# An antibody Fv against a RelE/ParE family toxin

The target is a RelE/ParE family toxin from a type II toxin-antitoxin system of Rhizobium rosettiformans.

Target sequence: MTRPLIIHPDAAGELNDLYDYIAEHSGPDRAWGYVSAIKSFLVDLCAYPERGSLRSSAVDGLRIIGFRRRLSIAFVARDGDVLVLGFFYAGRSIDAALLAQRVNLTEGR

Starting Fv: VH: EVQLQESGPSLVKPSQTLSLTCSVTGDTILTDNFNWIRKFPGNKLEYMGYIGMAGLTNYNPSLESRISITRDTSKNQYYLQLNSVTTEDTATYFCARDTLDTALDYWGQGTTLTVSS VL: QAVVTQESALTTSPGETVTLTCRSSTGIVIADHEVNWVQEKPDHLFTGLIGGTTDRIPGVPARFSGSLIGDKAALTITGAQTEDEAIYFCALTVDGLDVFGGGTKLTVL

Folding the sequences together gives this model.
């Protein structure tokens, strides 16, 4: 039974910002294609959620996995779901305090 | 047709700053990333870093204290600055492009830099 | 620190199938990272061949293919040609940055 995918609202905002930037500079078809590929990748990740590099020093159970070289996806695999905590493009520093805050919020989803 | 061309000095003295330019024609897409790579004598390649969307950069940690990658989108030019060079920085320097769909697809022909007193 | 290892040299003949490999020696699970392949011909003529471990870059001949074989990434040339004589580098993407292998010199006799 595949764990459901949960995207933290602030992470969803980061994905929307990425869509908007690509749509503005390369067109909406390219933006939709790229974001759709990310979503498909995340669905596959739910079947094999122990991928990526474990970063226990930042957030308990935090994993980082790359998408197409330049995007880092921060997530945790929980008993009931896979929670995506953030998207960091172009080597933006992964902000452990930000991710910890997102984990502590009780979204219920 | 996409073309990349590196330019800059061929000789720099130790402790000086290296400054190189990558001039790009045939690509003005601001979602593309531009990478700097160098090839040392003895055929070893080292990835130095890139500049991409929104001017965001990512640098090889071994160079982070000395490297700066910038751009001028009005000139479609990308710049490498490497501070405090030593003879170990002697190499051929390349710029290379990746897009949302491709990785390092087009490269410049390289420019050889010698660091010598 | 990731170390990427390739064969130093391989020899093949026109029409033969040859496989070049790329592995990490640092416990990195190569299937969780993207591997890219580039070709260097004389006078520093670099061109990209494969991105995303398996995706042929547009314009690259169909005889080039990328795959995973066990714990290694592989570049396979099916029906090698004399113009394929070159040095081939793989690049493993770790934390959004590339780590190059030492390159494989392919001789086609």
């Amino acid at each position: 039974m595949t764990r459901p995918l949960i995207i933290h609202p602030d992470a969803a905002g980061e994905l929307n910002d990425l869509y908007d930037y690509i749509a503005e500079h390369s067109g909406p078809d390219r933006a939709w294609g790229y974001v759709s590929a990310i979503k498909s990748f995340l669905v596959d990740l739910c079947a094999y959620p122990e991928r990526g590099s474990l970063r226990s020093s930042a957030v308990d159970g935090l994993r980082i996995i790359g998408f197409r070289r330049r995007l880092s996806i921060a997530f945790v695999a929980r008993d009931g779901d896979v929670l995506v905590l953030g998207f960091f493009y172009a080597g933006r520093s992964i902000d452990a305090a930000l991710l910890a805050q997102r984990v502590n919020l009780t979204e219920g989803r | 047709e996409v073309q990349l061309q590196e330019s800059g000095p061929s000789l720099v003295k130790p402790s000086q700053t290296l400054s190189l330019t990558c001039s790009v024609t045939g690509d003005t897409i601001l979602t593309d990333n531009f990478n700097w790579i160098r090839k040392f004598p003895g055929n070893k390649l080292e990835y130095m870093g890139y500049i991409g969307m929104a001017g965001l950069t990512n640098y090889n940690p071994s160079l982070e204290s000395r490297i700066s990658i910038t751009r001028d989108t009005s000139k479609n030019q990308y710049y490498l600055q490497l501070n405090s060079v030593t003879t170990e920085d002697t190499a051929t320097y390349f710029c290379a492009r990746d897009t949302l769909d491709t990785a390092l697809d087009y490269w410049g022909q390289g420019t050889t830099l010698t660091v010598s007193s | 620190q990731a170390v990427v290892t390739q064969e130093s040299a391989l020899t093949t003949s026109p029409g033969e199938t040859v496989t070049l490999t790329c592995r990490s020696s640092t416990g990195i699970v190569i299937a969780d990272h993207e591997v890219n392949w580039v070709q260097e011909k004389p006078d520093h003529l670099f061109t990209g061949l494969i991105g995303g471990t398996t995706d042929r870059i547009p314009g690259v001949p169909a005889r080039f293919s990328g795959s995973l074989i066990g714990d290694k990434a592989a570049l396979t040339i099916t029906g090698a040609q004399t113009e394929d004589e070159a040095i081939y580098f793989c690049a493993l993407t770790v934390d959004g940055l590339d780590v190059f292998g030492g390159g494989t010199k392919l001789t086609v006799l």

The site combines a helical face, bearing Tyr21, Ile22, His25 and Ser26, with arginine-rich loops that include Arg68, Arg69 and Arg70, and a stretch from Phe88 to Arg92. Binder residues always carry VH or VL and are numbered sequentially along each chain; all others belong to the target.

Every structure and outcome here comes from computation, with nothing measured in a laboratory. Each mutant is built on and compared with the working design, the best one so far.

## CDR-H3 and CDR-H1

Does VH A103G bind more tightly or more loosely than the starting design?

Prediction: more tightly. VH Ala103 rests against Arg69, which glycine only grazes. Elsewhere, VH Asp32 gains a salt bridge with Arg30 and VH Leu100 reaches Tyr89, so a more flexible CDR-H3 may let its neighbors settle. This mutant becomes the working design.

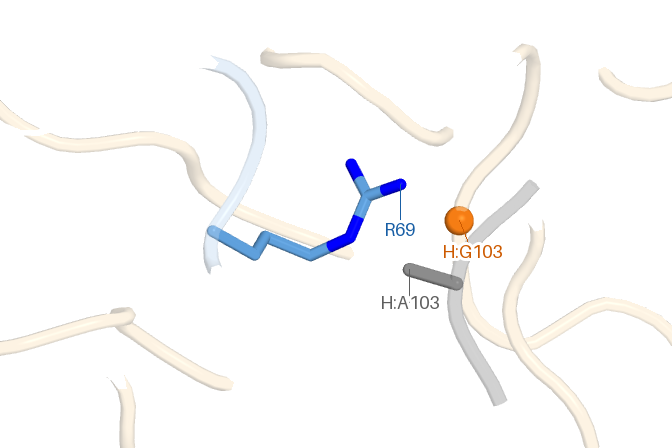
VH A103G beside Arg69, with the old side chain gray, the new one orange and target residues blue. Each close-up shows one of several predicted models, with close polar atoms joined by dashes; the description keeps to bonds found in a majority of the models.

How does VH T31H affect the bound state?

Prediction: it is greatly destabilized. In CDR-H1, VH Thr31 fits against Ile22 and Ser26 and hydrogen-bonds to the latter. Histidine keeps only a backbone bond to Tyr21, and VH Leu30 loses its hold on the helix. The ring is probably too bulky here.

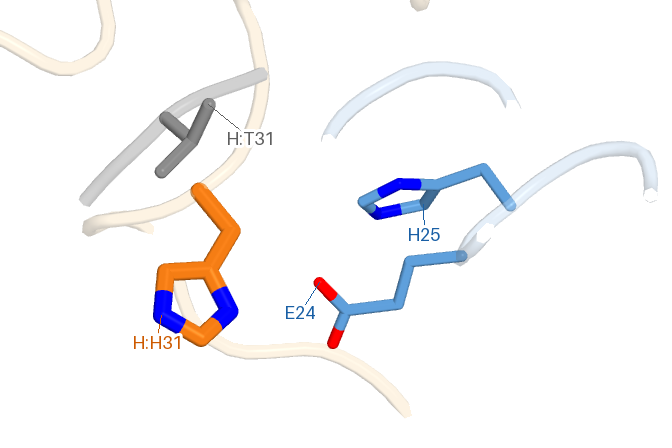
VH T31H near Glu24 and His25, with the old binder laid onto the new pose.

## The arginine loops and their surroundings

Does VH T28N + VL E34F do anything to binding?

Prediction: yes, it weakens it. VH Thr28 only brushes His25, and asparagine makes no lasting contact. In CDR-L1, VL Glu34 forms a salt bridge with Arg69 and a hydrogen bond to the Arg68 backbone; phenylalanine touches both arginines but supplies neither bond. That loss may matter, though the two edits cannot be separated.

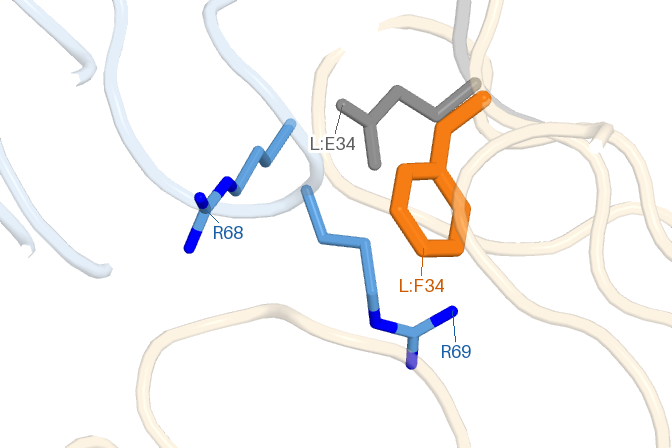
VL E34F beside Arg68 and Arg69.

How does VH L56Q + VL D95T alter the interaction?

Prediction: it is sharply diminished. Glutamine keeps the contact of VH Leu56 with Ala90 and adds Gly91, but replacing VL Asp95 removes a salt bridge with Arg55. The binder moves, and VH Asn35 and VH Tyr47 lose their hydrogen bonds to Arg70. Either edit could be responsible.

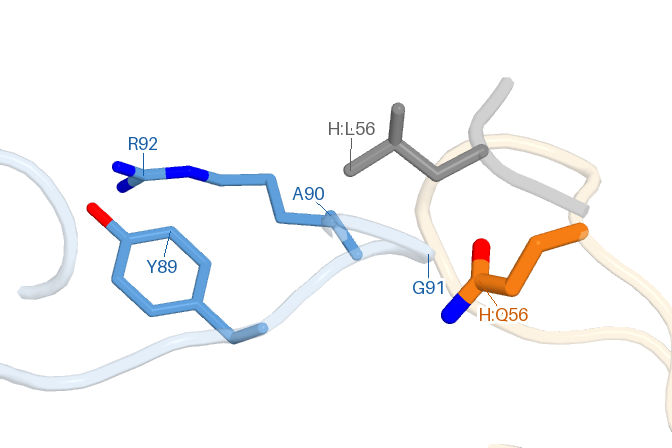
VH L56Q near Tyr89, Ala90, Gly91 and Arg92.

What outcome would you anticipate from VH T31G?

Prediction: a steep decline in binding. Glycine bonds to Ser26 through its backbone but has no side chain to lay against Ile22. Since histidine also fares badly, this spot seems to need a small side chain that fills the space.

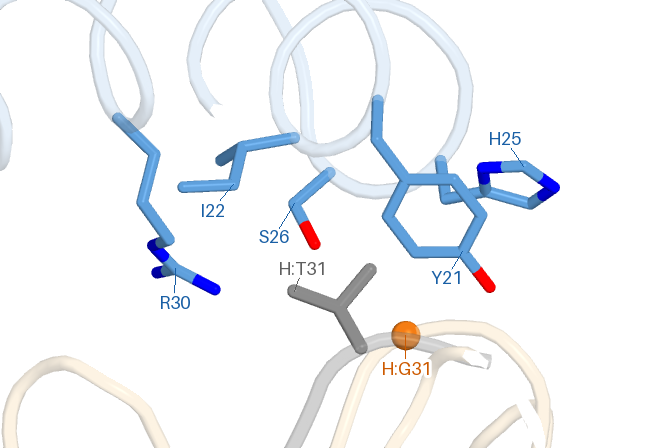
VH T31G near Tyr21, Ile22, His25, Ser26 and Arg30.

Does VH N58F tighten or loosen binding?

Prediction: it loosens it. VH Asn58, in CDR-H2, lies just within reach of Ala90 and Gly91, whereas phenylalanine finds no stable partner. VH Asp101 also loses its salt bridge with Arg68, a change the local contacts do not explain.

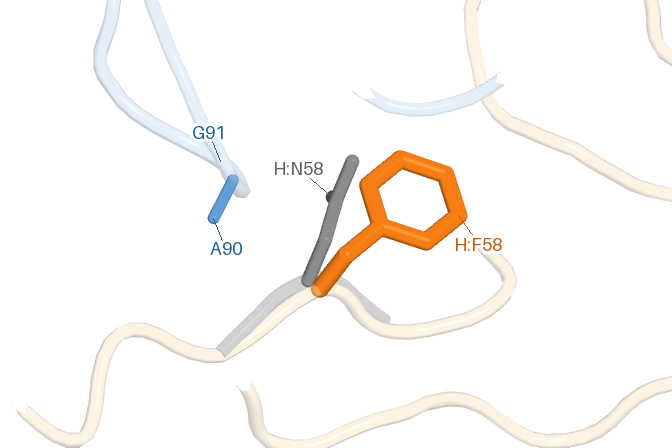
VH N58F near Ala90 and Gly91.

What does VL E34I do to the bound state?

Prediction: it is strongly destabilized. Isoleucine still touches Arg68 but gives up the glutamate's backbone hydrogen bond and its salt bridge with Arg69. This single edit suggests that the working design relies on those polar contacts.

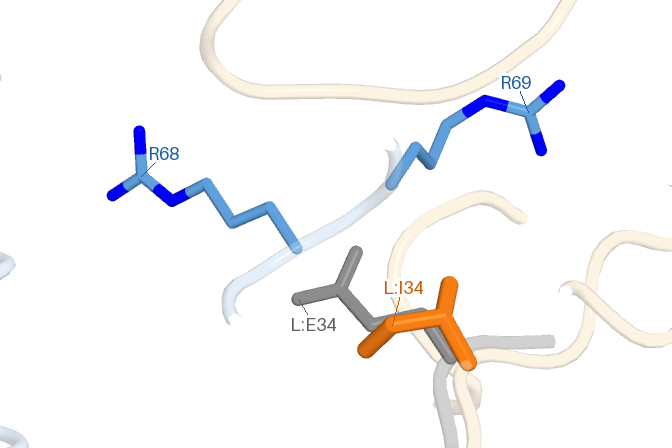
VL E34I beside Arg68 and Arg69.

Does VH T31V + VL G96P change binding at all?

Prediction: yes, it weakens it. Valine resembles threonine in shape and touches Ile22 and Tyr34, but lacks the hydroxyl to bond with Ser26. In CDR-L3, proline swaps the backbone bond between VL Gly96 and Arg70 for one to Arg69. The Fv repositions and loses further bonds to Arg70, with neither edit singled out as the cause.

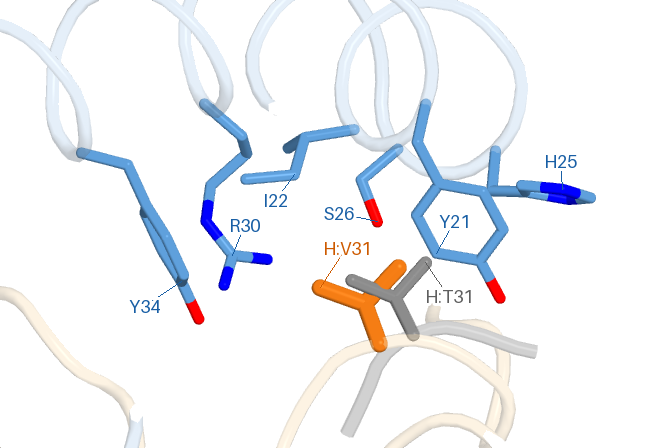
VH T31V near Tyr21, Ile22, His25, Ser26, Arg30 and Tyr34.

What becomes of the interaction with VH L30Y + VH Y50K?

Prediction: it is greatly diminished. Tyrosine preserves the contacts of VH Leu30 with Tyr21 and His25. VH Tyr50 lies against Arg70 and Ala90; lysine leaves Arg70 and bonds to the Arg69 backbone, bringing two positive charges together. Repulsion is a plausible cause, although this pair does not isolate it.

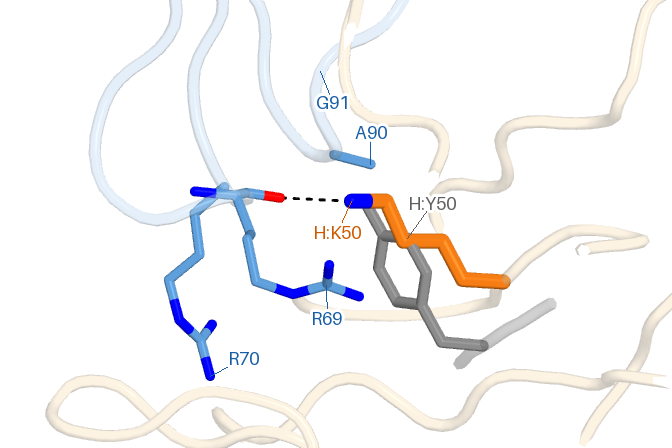
VH Y50K near Arg69, Arg70, Ala90 and Gly91.

## CDR-L3 and CDR-H2

What would you expect of VL G96R?

Prediction: an improvement in binding. Arginine keeps the glycine's backbone bond to Arg70 and extends along Leu71, Ser72, Phe88 and Tyr89. It hydrogen-bonds to Ser72 and to the backbone of Phe88, Tyr89, Ala90 and Arg92, while VH Thr57 and VH Asn58 gain bonds nearby. Backbone carbonyls can accommodate a positive group, which probably explains why arginine suits so basic a site. This becomes the working design.

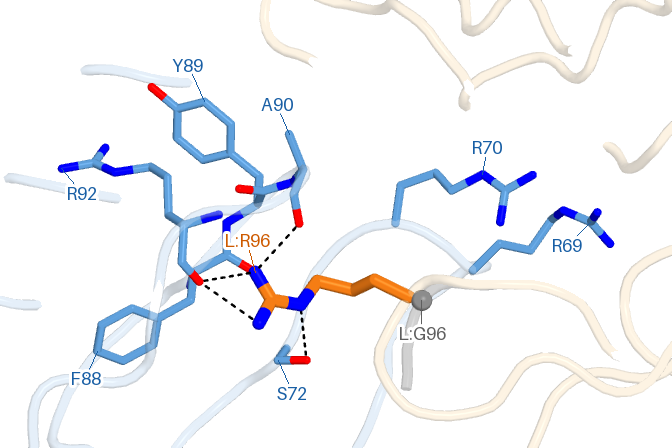
VL G96R among Arg69, Arg70, Ser72, Phe88, Tyr89, Ala90 and Arg92.

Does VH M53F + VH N58K hold the target more tightly or more loosely?

Prediction: far more loosely. Flexible VH Met53 fits against Leu18, Tyr21 and Ile22, and the stiffer phenylalanine misses Ile22. Lysine stays beside Ala90 and Gly91 but loses the hydrogen bond VH Asn58 now makes to the Ala90 backbone. Both losses may contribute.

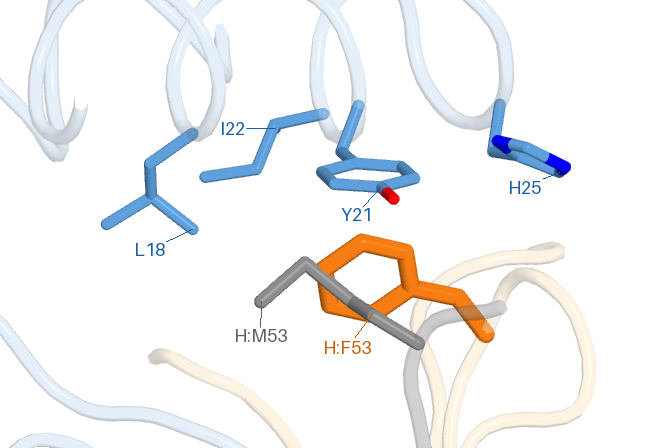
VH M53F near Leu18, Tyr21, Ile22 and His25.

How does the bound state respond to VH Y50M?

Prediction: it is destabilized. Methionine touches Arg70 and Ala90 just as tyrosine does, so the partners alone do not explain the result. A flat ring may support the arginine better, and VH Asn58 also loses its bond to Ala90.

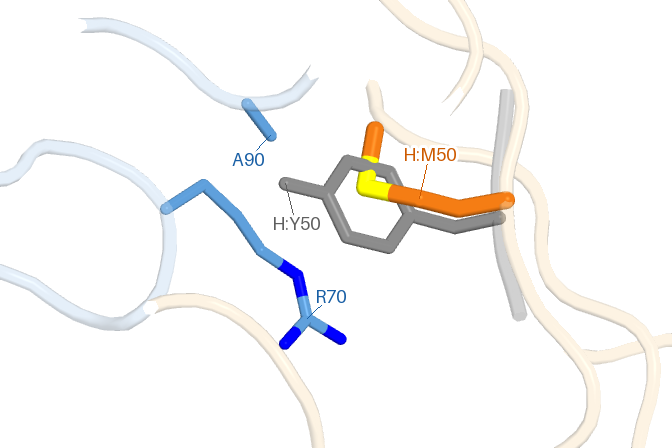
VH Y50M beside Arg70 and Ala90.

Does VH A54Y + VL R96W make any difference to binding?

Prediction: yes, it weakens it greatly. Tyrosine retains the contacts of VH Ala54 with Tyr21 and adds Tyr89. Tryptophan lies against Leu71, Ser72 and their neighbors but makes none of the hydrogen bonds of VL Arg96. The binder slides, and VH contacts with Arg70 rearrange. The lost bonds are a likely factor, though added bulk at either position could also hurt.

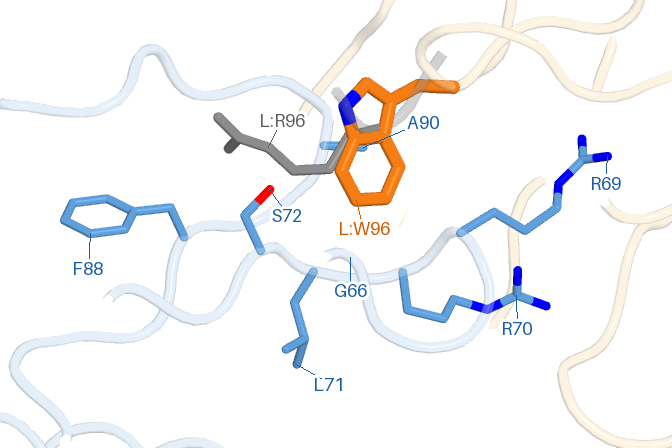
VL R96W among Gly66, Arg69, Arg70, Leu71, Ser72, Phe88 and Ala90.

## CDR-H1 and the VL loops

How does VH I29S + VL E34I change the interaction?

Prediction: it is enhanced. VH Ile29 has no regular partner, whereas serine hydrogen-bonds to Ser26. VL Ile34 lies against Arg68 and Arg69, as the glutamate did. Why is an edit that failed earlier acceptable now? In the design carrying VL Arg96, VL Glu34 had already lost its salt bridge and hydrogen bond, so replacing it may cost little. Neither edit can take sole credit, and both enter the working design.

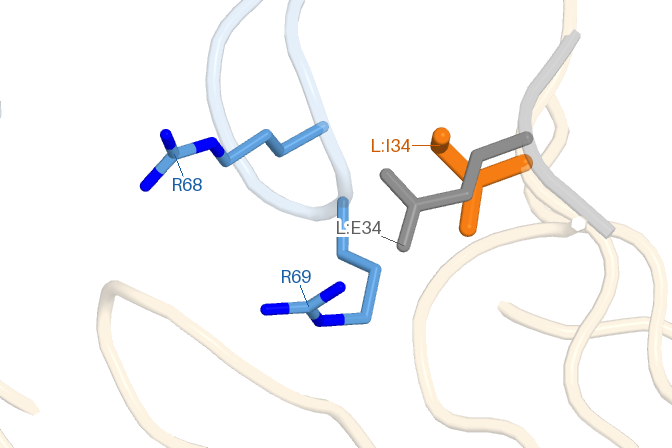
VL E34I next to Arg68 and Arg69.

What result would you anticipate for VL R96T?

Prediction: a decline in binding. Threonine keeps the backbone bond to Arg70 and touches Ala90, but loses the bonds to Ser72 and the backbone of Phe88, Ala90 and Arg92. This single edit supports the idea that arginine's reach and hydrogen-bond donors matter.

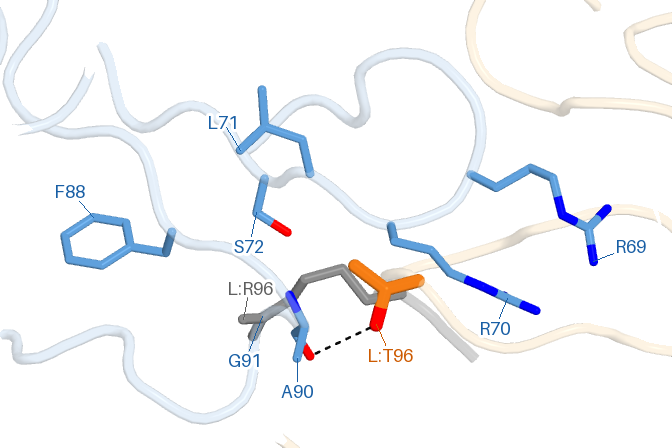
VL R96T near Arg69, Arg70, Leu71, Ser72, Phe88, Ala90 and Gly91.

Does VH N33A bind more tightly or more loosely?

Prediction: neither; it binds about as well. VH Asn33 only skims Arg70 and Tyr89, while alanine settles against Arg70. VH Asn35 and VH Tyr47 lose their bonds to that arginine, but new contacts with Tyr89 and Arg69 may compensate. The working design stays unchanged.

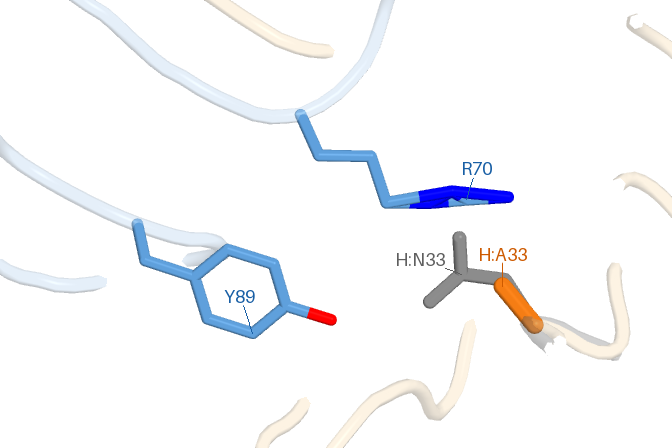
VH N33A near Arg70 and Tyr89.

## What this target wants

The best design carries VH I29S + VH A103G + VL E34I + VL G96R. It is predicted to bind far better than the starting Fv, with a confidently modelled interface.

Final Fv: VH: EVQLQESGPSLVKPSQTLSLTCSVTGDTSLTDNFNWIRKFPGNKLEYMGYIGMAGLTNYNPSLESRISITRDTSKNQYYLQLNSVTTEDTATYFCARDTLDTGLDYWGQGTTLTVSS VL: QAVVTQESALTTSPGETVTLTCRSSTGIVIADHIVNWVQEKPDHLFTGLIGGTTDRIPGVPARFSGSLIGDKAALTITGAQTEDEAIYFCALTVDRLDVFGGGTKLTVL

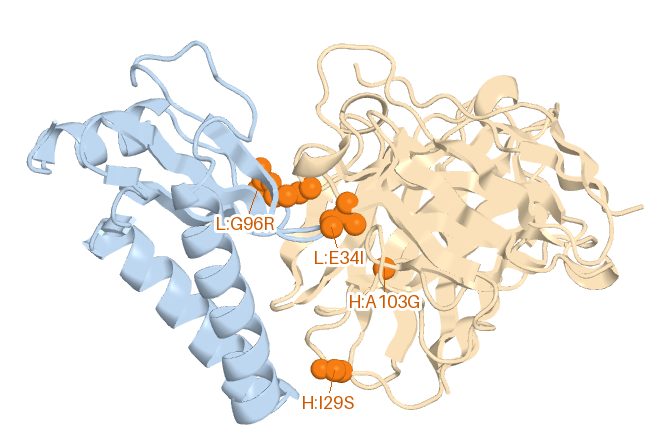
The final complex, with the target pale blue, the binder pale orange and side chains that differ from the start as orange spheres.

On the helical face, the predictions favor small hydroxyl side chains near Ser26: VH Thr31 and, with less direct evidence, VH Ser29. VH Met53 and VH Leu100 provide hydrophobic cover for Ile22 and its surroundings.

Around the target's arginines, they favor a design rich in acids: VH Asp98 for Arg69 and Arg70, VH Asp101 for Arg30 and Arg68, VL Asp32 for Arg51, VL Asp95 for Arg55 and VL Asp98 for Arg70. They also prefer aromatic VH Tyr50 against Arg70, compact, polar VH Asn58 beside Ala90, and flexible VH Gly103. Positive charge is favored at VL Arg96, where it reaches Ser72 and the backbone from Phe88 to Arg92.

The predictions argue against enlarging or removing the VH Thr31 side chain, shortening VL Arg96 and, more tentatively, placing lysine close to Arg69. They also favor keeping an acid wherever it still forms a salt bridge, which means checking its contacts again after each accepted edit.